Designing an antibody Fv against a Clostridium DUF1659 protein

A phenylalanine in a loop just beyond a helix is the lone aromatic residue of the site studied here, on a DUF1659 domain-containing protein from Clostridium. The helix mixes acidic and aliphatic side chains, while a nearby strand and loop carry lysines, glutamines and leucines.

Target sequence: MINVRNYKSSLVLKYLAGADEKGRDVFKTQKLQKLIPEATDEDVFDIALEIKKLLRFEDVRVFRENNTILTKN

Starting Fv: VH: EVKLVESGGGLVKPGGSLKLSCAASGFNIGSYIMSWVRQTADKRLEWVASIIVDRFITYSGSVKGRFTISRDIARNILYLQMSSLRSEDTAMYYCARLEGLGTYFDHWGQGTLVTVSS VL: DVVVTQTPLSLPVSLGDQASISCRSSEVLDDNELFYSLEWYLQKPGQSPKLLIYKVSNRYPGVPDRFSGSGSGTDFTLKISRVEAEDLGVYYCFDHRLPSDKFGGGTKLEIK

Heavy-chain residues take the prefix H:, light-chain residues L:, and target residues none; numbering is sequential along each chain. Every structure, gain, loss and tie described here is computed rather than measured. Each variant is made from, and compared with, the best design so far, called the parent. The starting Fv has no reliable placement on the target, so its residues have no assignable contacts.

What does H:S31T/H:F56T/H:G100V do by putting a branched side chain into each heavy-chain CDR? It ranks lower than the parent. Its position on the target is uncertain, so contacts cannot explain the loss.

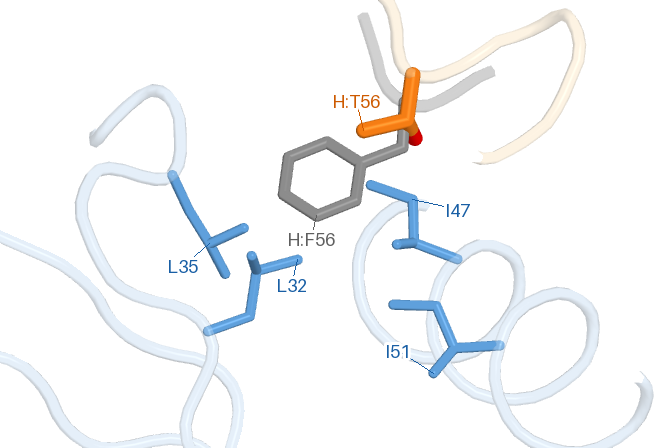
H:F56T near Leu32, Leu35, Ile47 and Ile51, with the old side chain gray, the new one orange and target residues blue. Each close-up shows one of several predicted models, with close polar atoms joined by dashes; the text counts only contacts that most of the models share.

How does H:S31D/H:D54L/H:R55P/L:L98K fare, removing two charges from CDR-H2 and adding one each to CDR-H1 and CDR-L3? Predicted affinity falls. No dependable pose emerges, and no single replacement can be blamed.

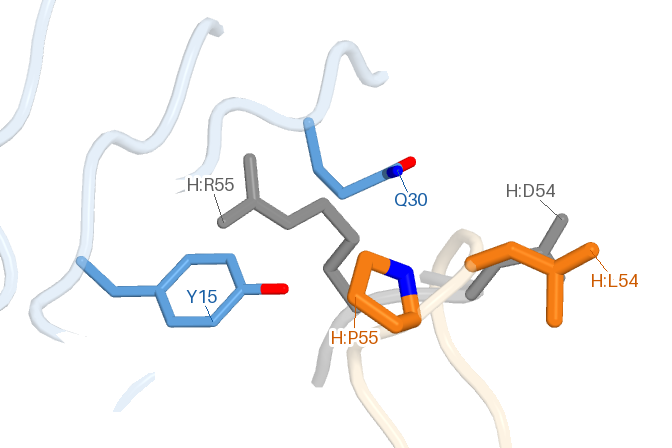
H:R55P and H:D54L with Tyr15 and Gln30, the parent overlaid on the variant's pose.

What follows from H:S31G/H:Y32W/L:F35R/L:P99K, which enlarges a CDR-H1 ring and gives the light chain two positive charges? The set is expected to hurt. The Fv remains unplaced, leaving the cause open.

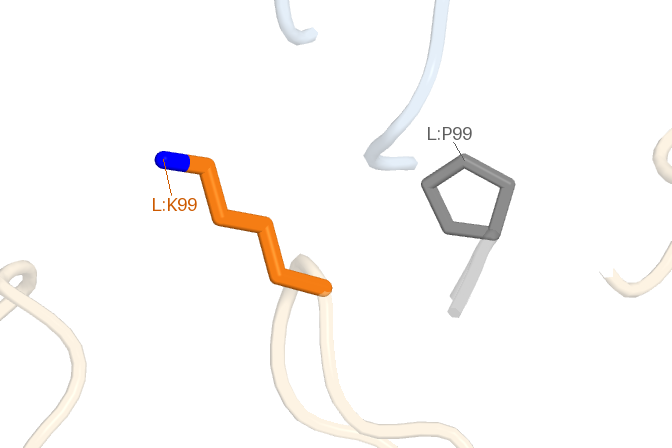
L:P99K, the parent overlaid on the variant's pose, with no target residue near enough to draw.

Does making CDR-H1 more hydrophobic, through H:G30F/H:S31F/H:Y32I, change the ranking? Predicted binding is weaker. The added nonpolar surface yields no well-defined interface.

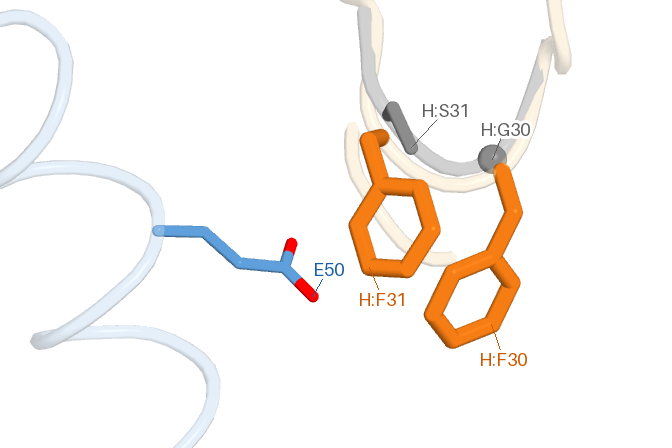
H:S31F and H:G30F with Glu50, the parent overlaid on the variant's pose.

What happens when L:F35L exchanges a CDR-L1 ring for a smaller hydrophobic side chain? The ranking is about the same, and the parent stays. With neither design settled on the target, the tie says little about what this position needs.

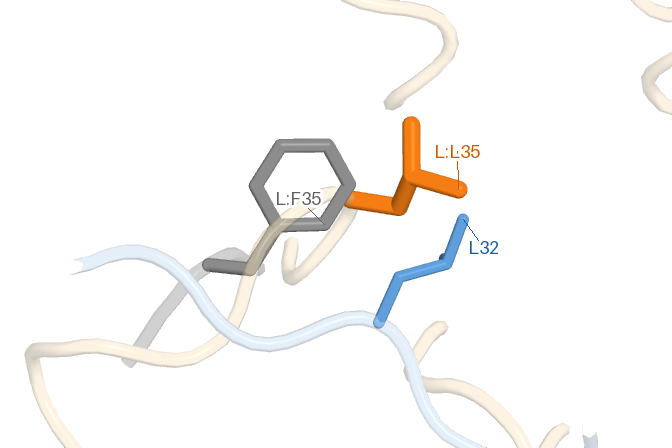
L:F35L with Leu32, the parent overlaid on the variant's pose.

And the same exchange in CDR-H2, H:F56L? Predicted affinity is essentially unchanged. The placement is still unresolved, and the replacement is not kept.

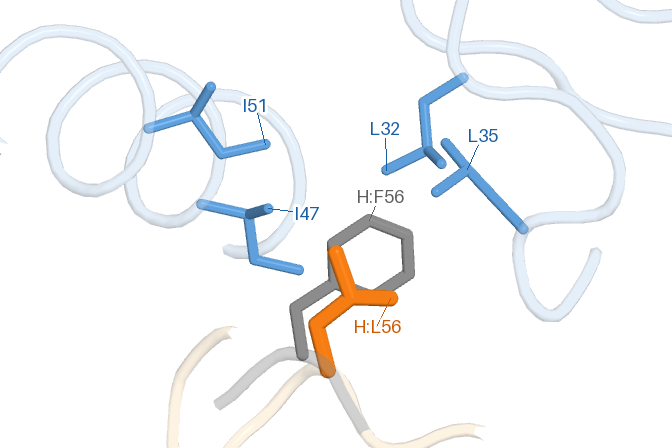
H:F56L with Leu32, Leu35, Ile47 and Ile51.

Where does H:I33F/H:I52Y/H:R55P/L:F35T rank, with two new rings and a proline in the heavy chain and a small polar residue in CDR-L1? It ranks lower, without a trustworthy pose to suggest why.

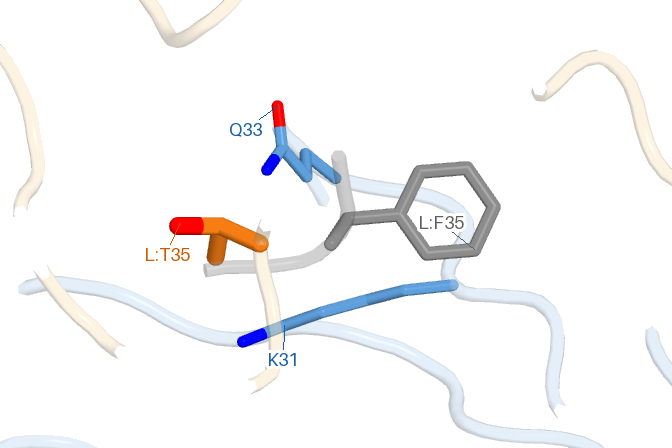
L:F35T with Lys31 and Gln33, the parent overlaid on the variant's pose.

What comes of H:Y32R, which trades a CDR-H1 ring for a long, positive side chain? Predicted affinity rises, and this variant becomes the parent. The Fv now takes a defined position, although H:Arg32 only grazes Leu54. Its charge may suit the acidic helix, or losing tyrosine may help the loop settle; so slight a contact does not itself explain the gain.

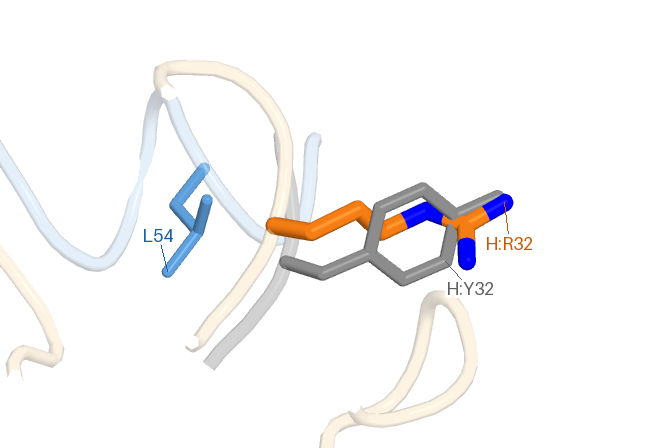
H:Y32R with Leu54.

In this parent, H:Gly30 brushes Leu54, while H:Arg55 forms salt bridges with Asp43 and Asp46 and lies against Glu50. L:Leu34 rests on Gln30 and Phe57, its backbone hydrogen-bonded to that of Lys31. What does H:G30A/H:R55Y/L:L34G do? It ranks far lower, and the defined pose disappears. Tyrosine cannot form the salt bridges and glycine has no side chain to pack, so either loss could be responsible.

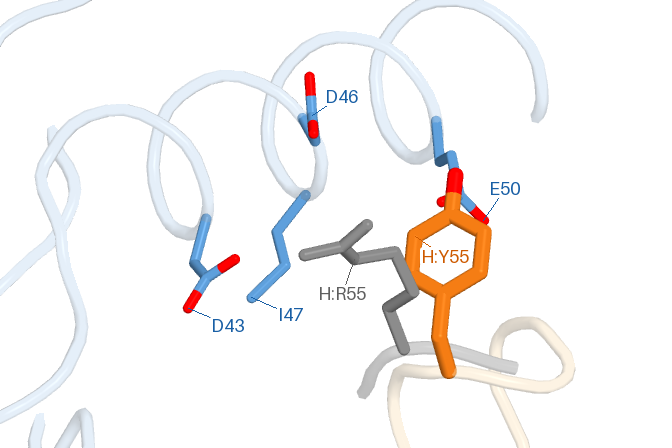
H:R55Y with Asp43, Asp46, Ile47 and Glu50, the variant overlaid on the parent's pose.

How does H:D54P/H:F56L/L:N32D compare? Beforehand, H:Asp54 just reaches Glu50, H:Phe56 sits against Leu32, Leu35 and Ile47, and L:Asn32 shares a backbone hydrogen bond with Lys31. Predicted binding is stronger, and all three replacements carry forward. H:Pro54 presses on Glu50, H:Leu56 retains Leu32 and Ile47, and L:Asp32 keeps the backbone bond while packing against Lys31. In addition, H:Val53 meets Leu54 and the H:Arg55 backbone bonds to Glu50. Removing an acid beside Glu50 and adding one beside Lys31 plausibly improves the charge match, though neither change is tested alone.

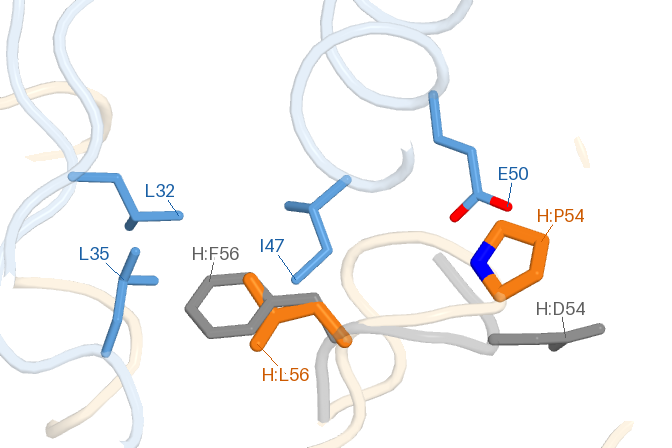
H:F56L and H:D54P with Leu32, Leu35, Ile47 and Glu50.

What is the effect of L:L98Y, at a CDR-L3 leucine in only light contact with Leu32? Predicted affinity falls sharply. The Fv can no longer be placed reliably, perhaps because the loop, with its present neighbouring residues, cannot accommodate the ring.

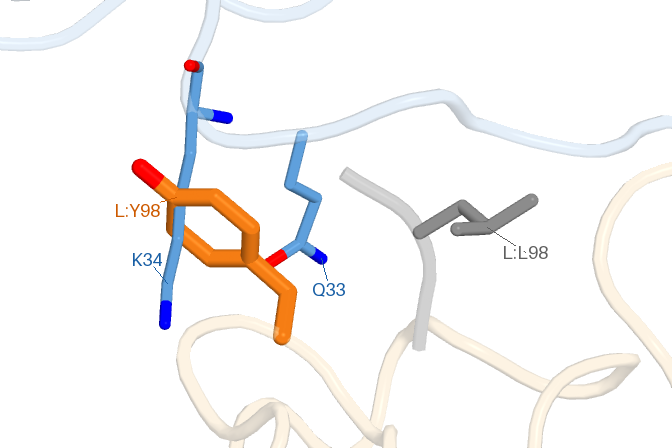
L:L98Y with Gln33 and Lys34, the variant overlaid on the parent's pose.

H:Ser31 and H:Ile52 merely skim Leu54, and L:Asp31 has no consistent target partner. How much does H:S31N/H:I52T/L:D31E matter? It is expected to hurt greatly, and no clear pose survives. The sparse contacts do not account for this; these residues may instead support the shapes of their loops.

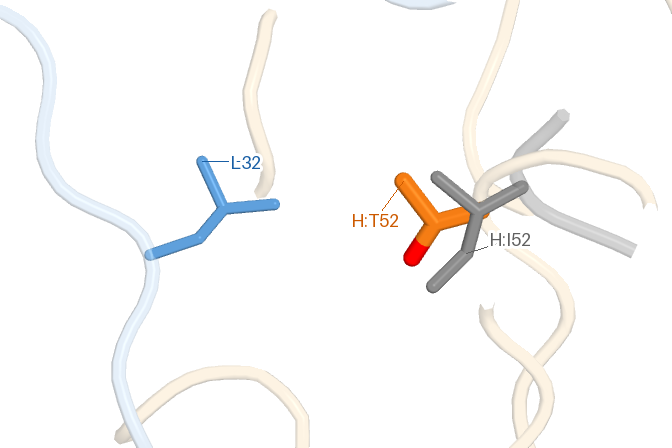
H:I52T with Leu32.

What about H:G100P/L:L98Y/L:P99D/L:D101S? In the parent, H:Gly100 grazes Leu55, L:Leu98 grazes Leu32, and L:Pro99 lightly meets Leu32, Gln33 and Lys34, while L:Asp101 makes no lasting contact. The variant ranks higher and becomes the parent. L:Tyr98 lies against Leu32 and Gln33 and hydrogen-bonds to the Gln33 backbone, and L:Asp99 forms a salt bridge with Lys34. H:Pro100 and L:Ser101 add no contacts. Nearby, L:Phe35 gains Ile51 and Leu54, while L:Leu34 gives up Ile51 and Leu55 and packs against Lys31. Since L:L98Y alone ranks far lower, context evidently matters: replacing the adjacent proline may free the loop to seat the ring, with the salt bridge steadying it.

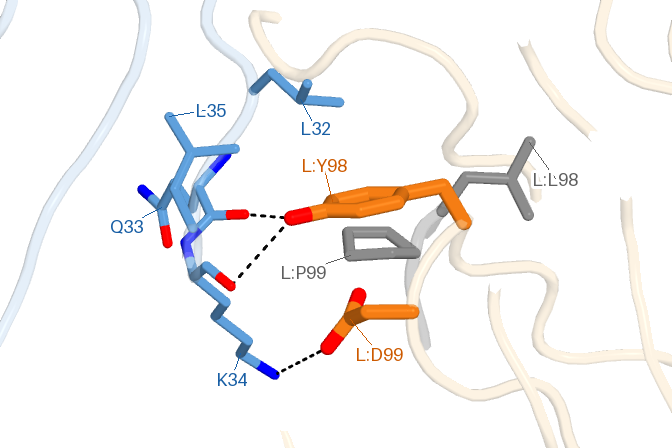
L:L98Y and L:P99D with Leu32, Gln33, Lys34 and Leu35.

H:Arg55 now pairs with Asp43, Asp46 and Glu50, and L:Leu34 contacts Gln30, Lys31 and Phe57. L:Phe35 covers Leu32, Ile51, Leu54 and Leu55, whereas L:Tyr36 has no regular partner. How does H:R55G/L:L34R/L:F35W/L:Y36R fare? Predicted binding is much weaker, and the pose shifts. H:Gly55 only brushes Ile47. L:Arg34 lies against Tyr15 and Phe57 and hydrogen-bonds to Gln30 and Leu55, but loses the backbone bond to Lys31. L:Trp35 trades Leu54 for Gln30, and L:Arg36 stays unengaged. Elsewhere, H:Ile33 slips from Leu54 to Leu55, H:Pro54 leaves Glu50, and L:Glu27 loses its salt bridge with Lys34. The new contacts probably cannot repay the lost charge pairs.

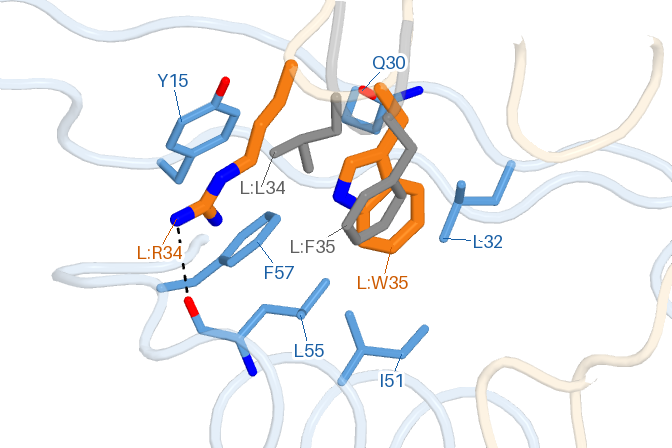
L:L34R and L:F35W with Tyr15, Gln30, Leu32, Ile51, Leu55 and Phe57, the parent overlaid on the variant's pose.

What does H:S31A/L:F35N/L:Y36V do, replacing the serine at the edge of Leu54, the ring on Leu32, Ile51, Leu54 and Leu55, and the unengaged tyrosine? It ranks far lower, with no credible placement. A small polar asparagine likely cannot cover that hydrophobic patch, although the other replacements may contribute.

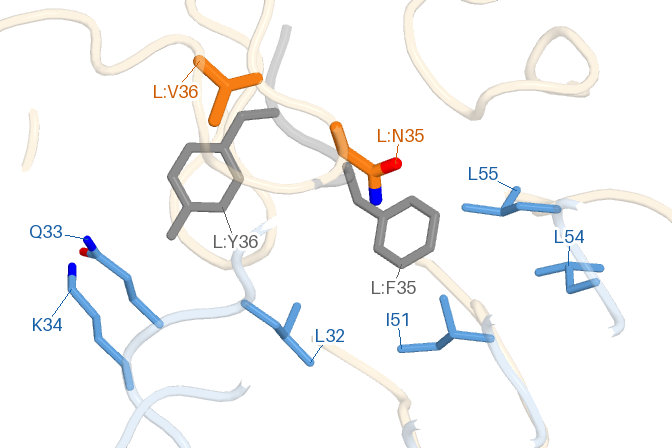
L:F35N and L:Y36V with Leu32, Gln33, Lys34, Ile51, Leu54 and Leu55.

The best design overall carries H:Y32R/H:D54P/H:F56L/H:G100P and L:N32D/L:L98Y/L:P99D/L:D101S. It ranks far higher than the start, and its interface is predicted with moderate confidence.

Final Fv: VH: EVKLVESGGGLVKPGGSLKLSCAASGFNIGSRIMSWVRQTADKRLEWVASIIVPRLITYSGSVKGRFTISRDIARNILYLQMSSLRSEDTAMYYCARLEPLGTYFDHWGQGTLVTVSS VL: DVVVTQTPLSLPVSLGDQASISCRSSEVLDDDELFYSLEWYLQKPGQSPKLLIYKVSNRYPGVPDRFSGSGSGTDFTLKISRVEAEDLGVYYCFDHRYDSSKFGGGTKLEIK

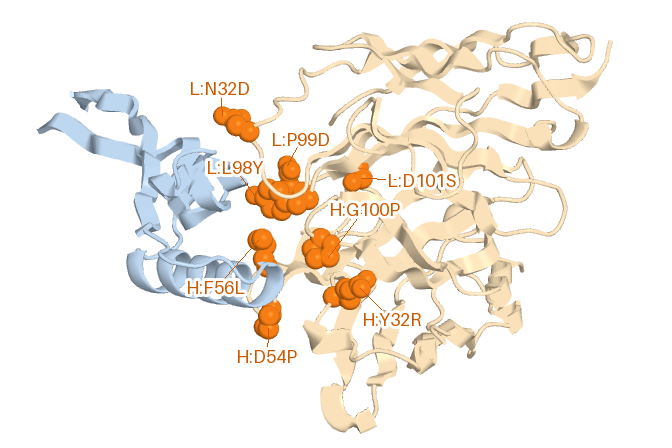
The whole final complex, target pale blue and binder pale orange, with side chains that differ from the start as orange spheres.

Against this target, the predictions favor a hydrophobic centre flanked by matched charges. In the centre, L:Phe35, H:Ile33, H:Val53 and H:Leu56 supply nonpolar side chains for the patch formed by Leu32, Ile51, Leu54 and Leu55, while L:Leu34 reaches Phe57. The helix acids Asp43, Asp46 and Glu50 are met by positive H:Arg55, with uncharged H:Pro54 beside it. On the other flank, acidic L:Glu27 and L:Asp99 pair with Lys34, L:Asp32 and L:Leu34 bond to the Lys31 backbone, and L:Glu33 and L:Tyr98 hydrogen-bond to Gln33. H:Arg32 is favored despite making little contact, and is the only replacement predicted to help on its own.

The predictions disfavor introducing L:Tyr98 by itself. They also argue against removing H:Arg55 or L:Leu34, making L:Phe35 polar, or assuming that a marginal contact such as H:Ser31 is free to change, although these cautions rest on variants with several replacements at once.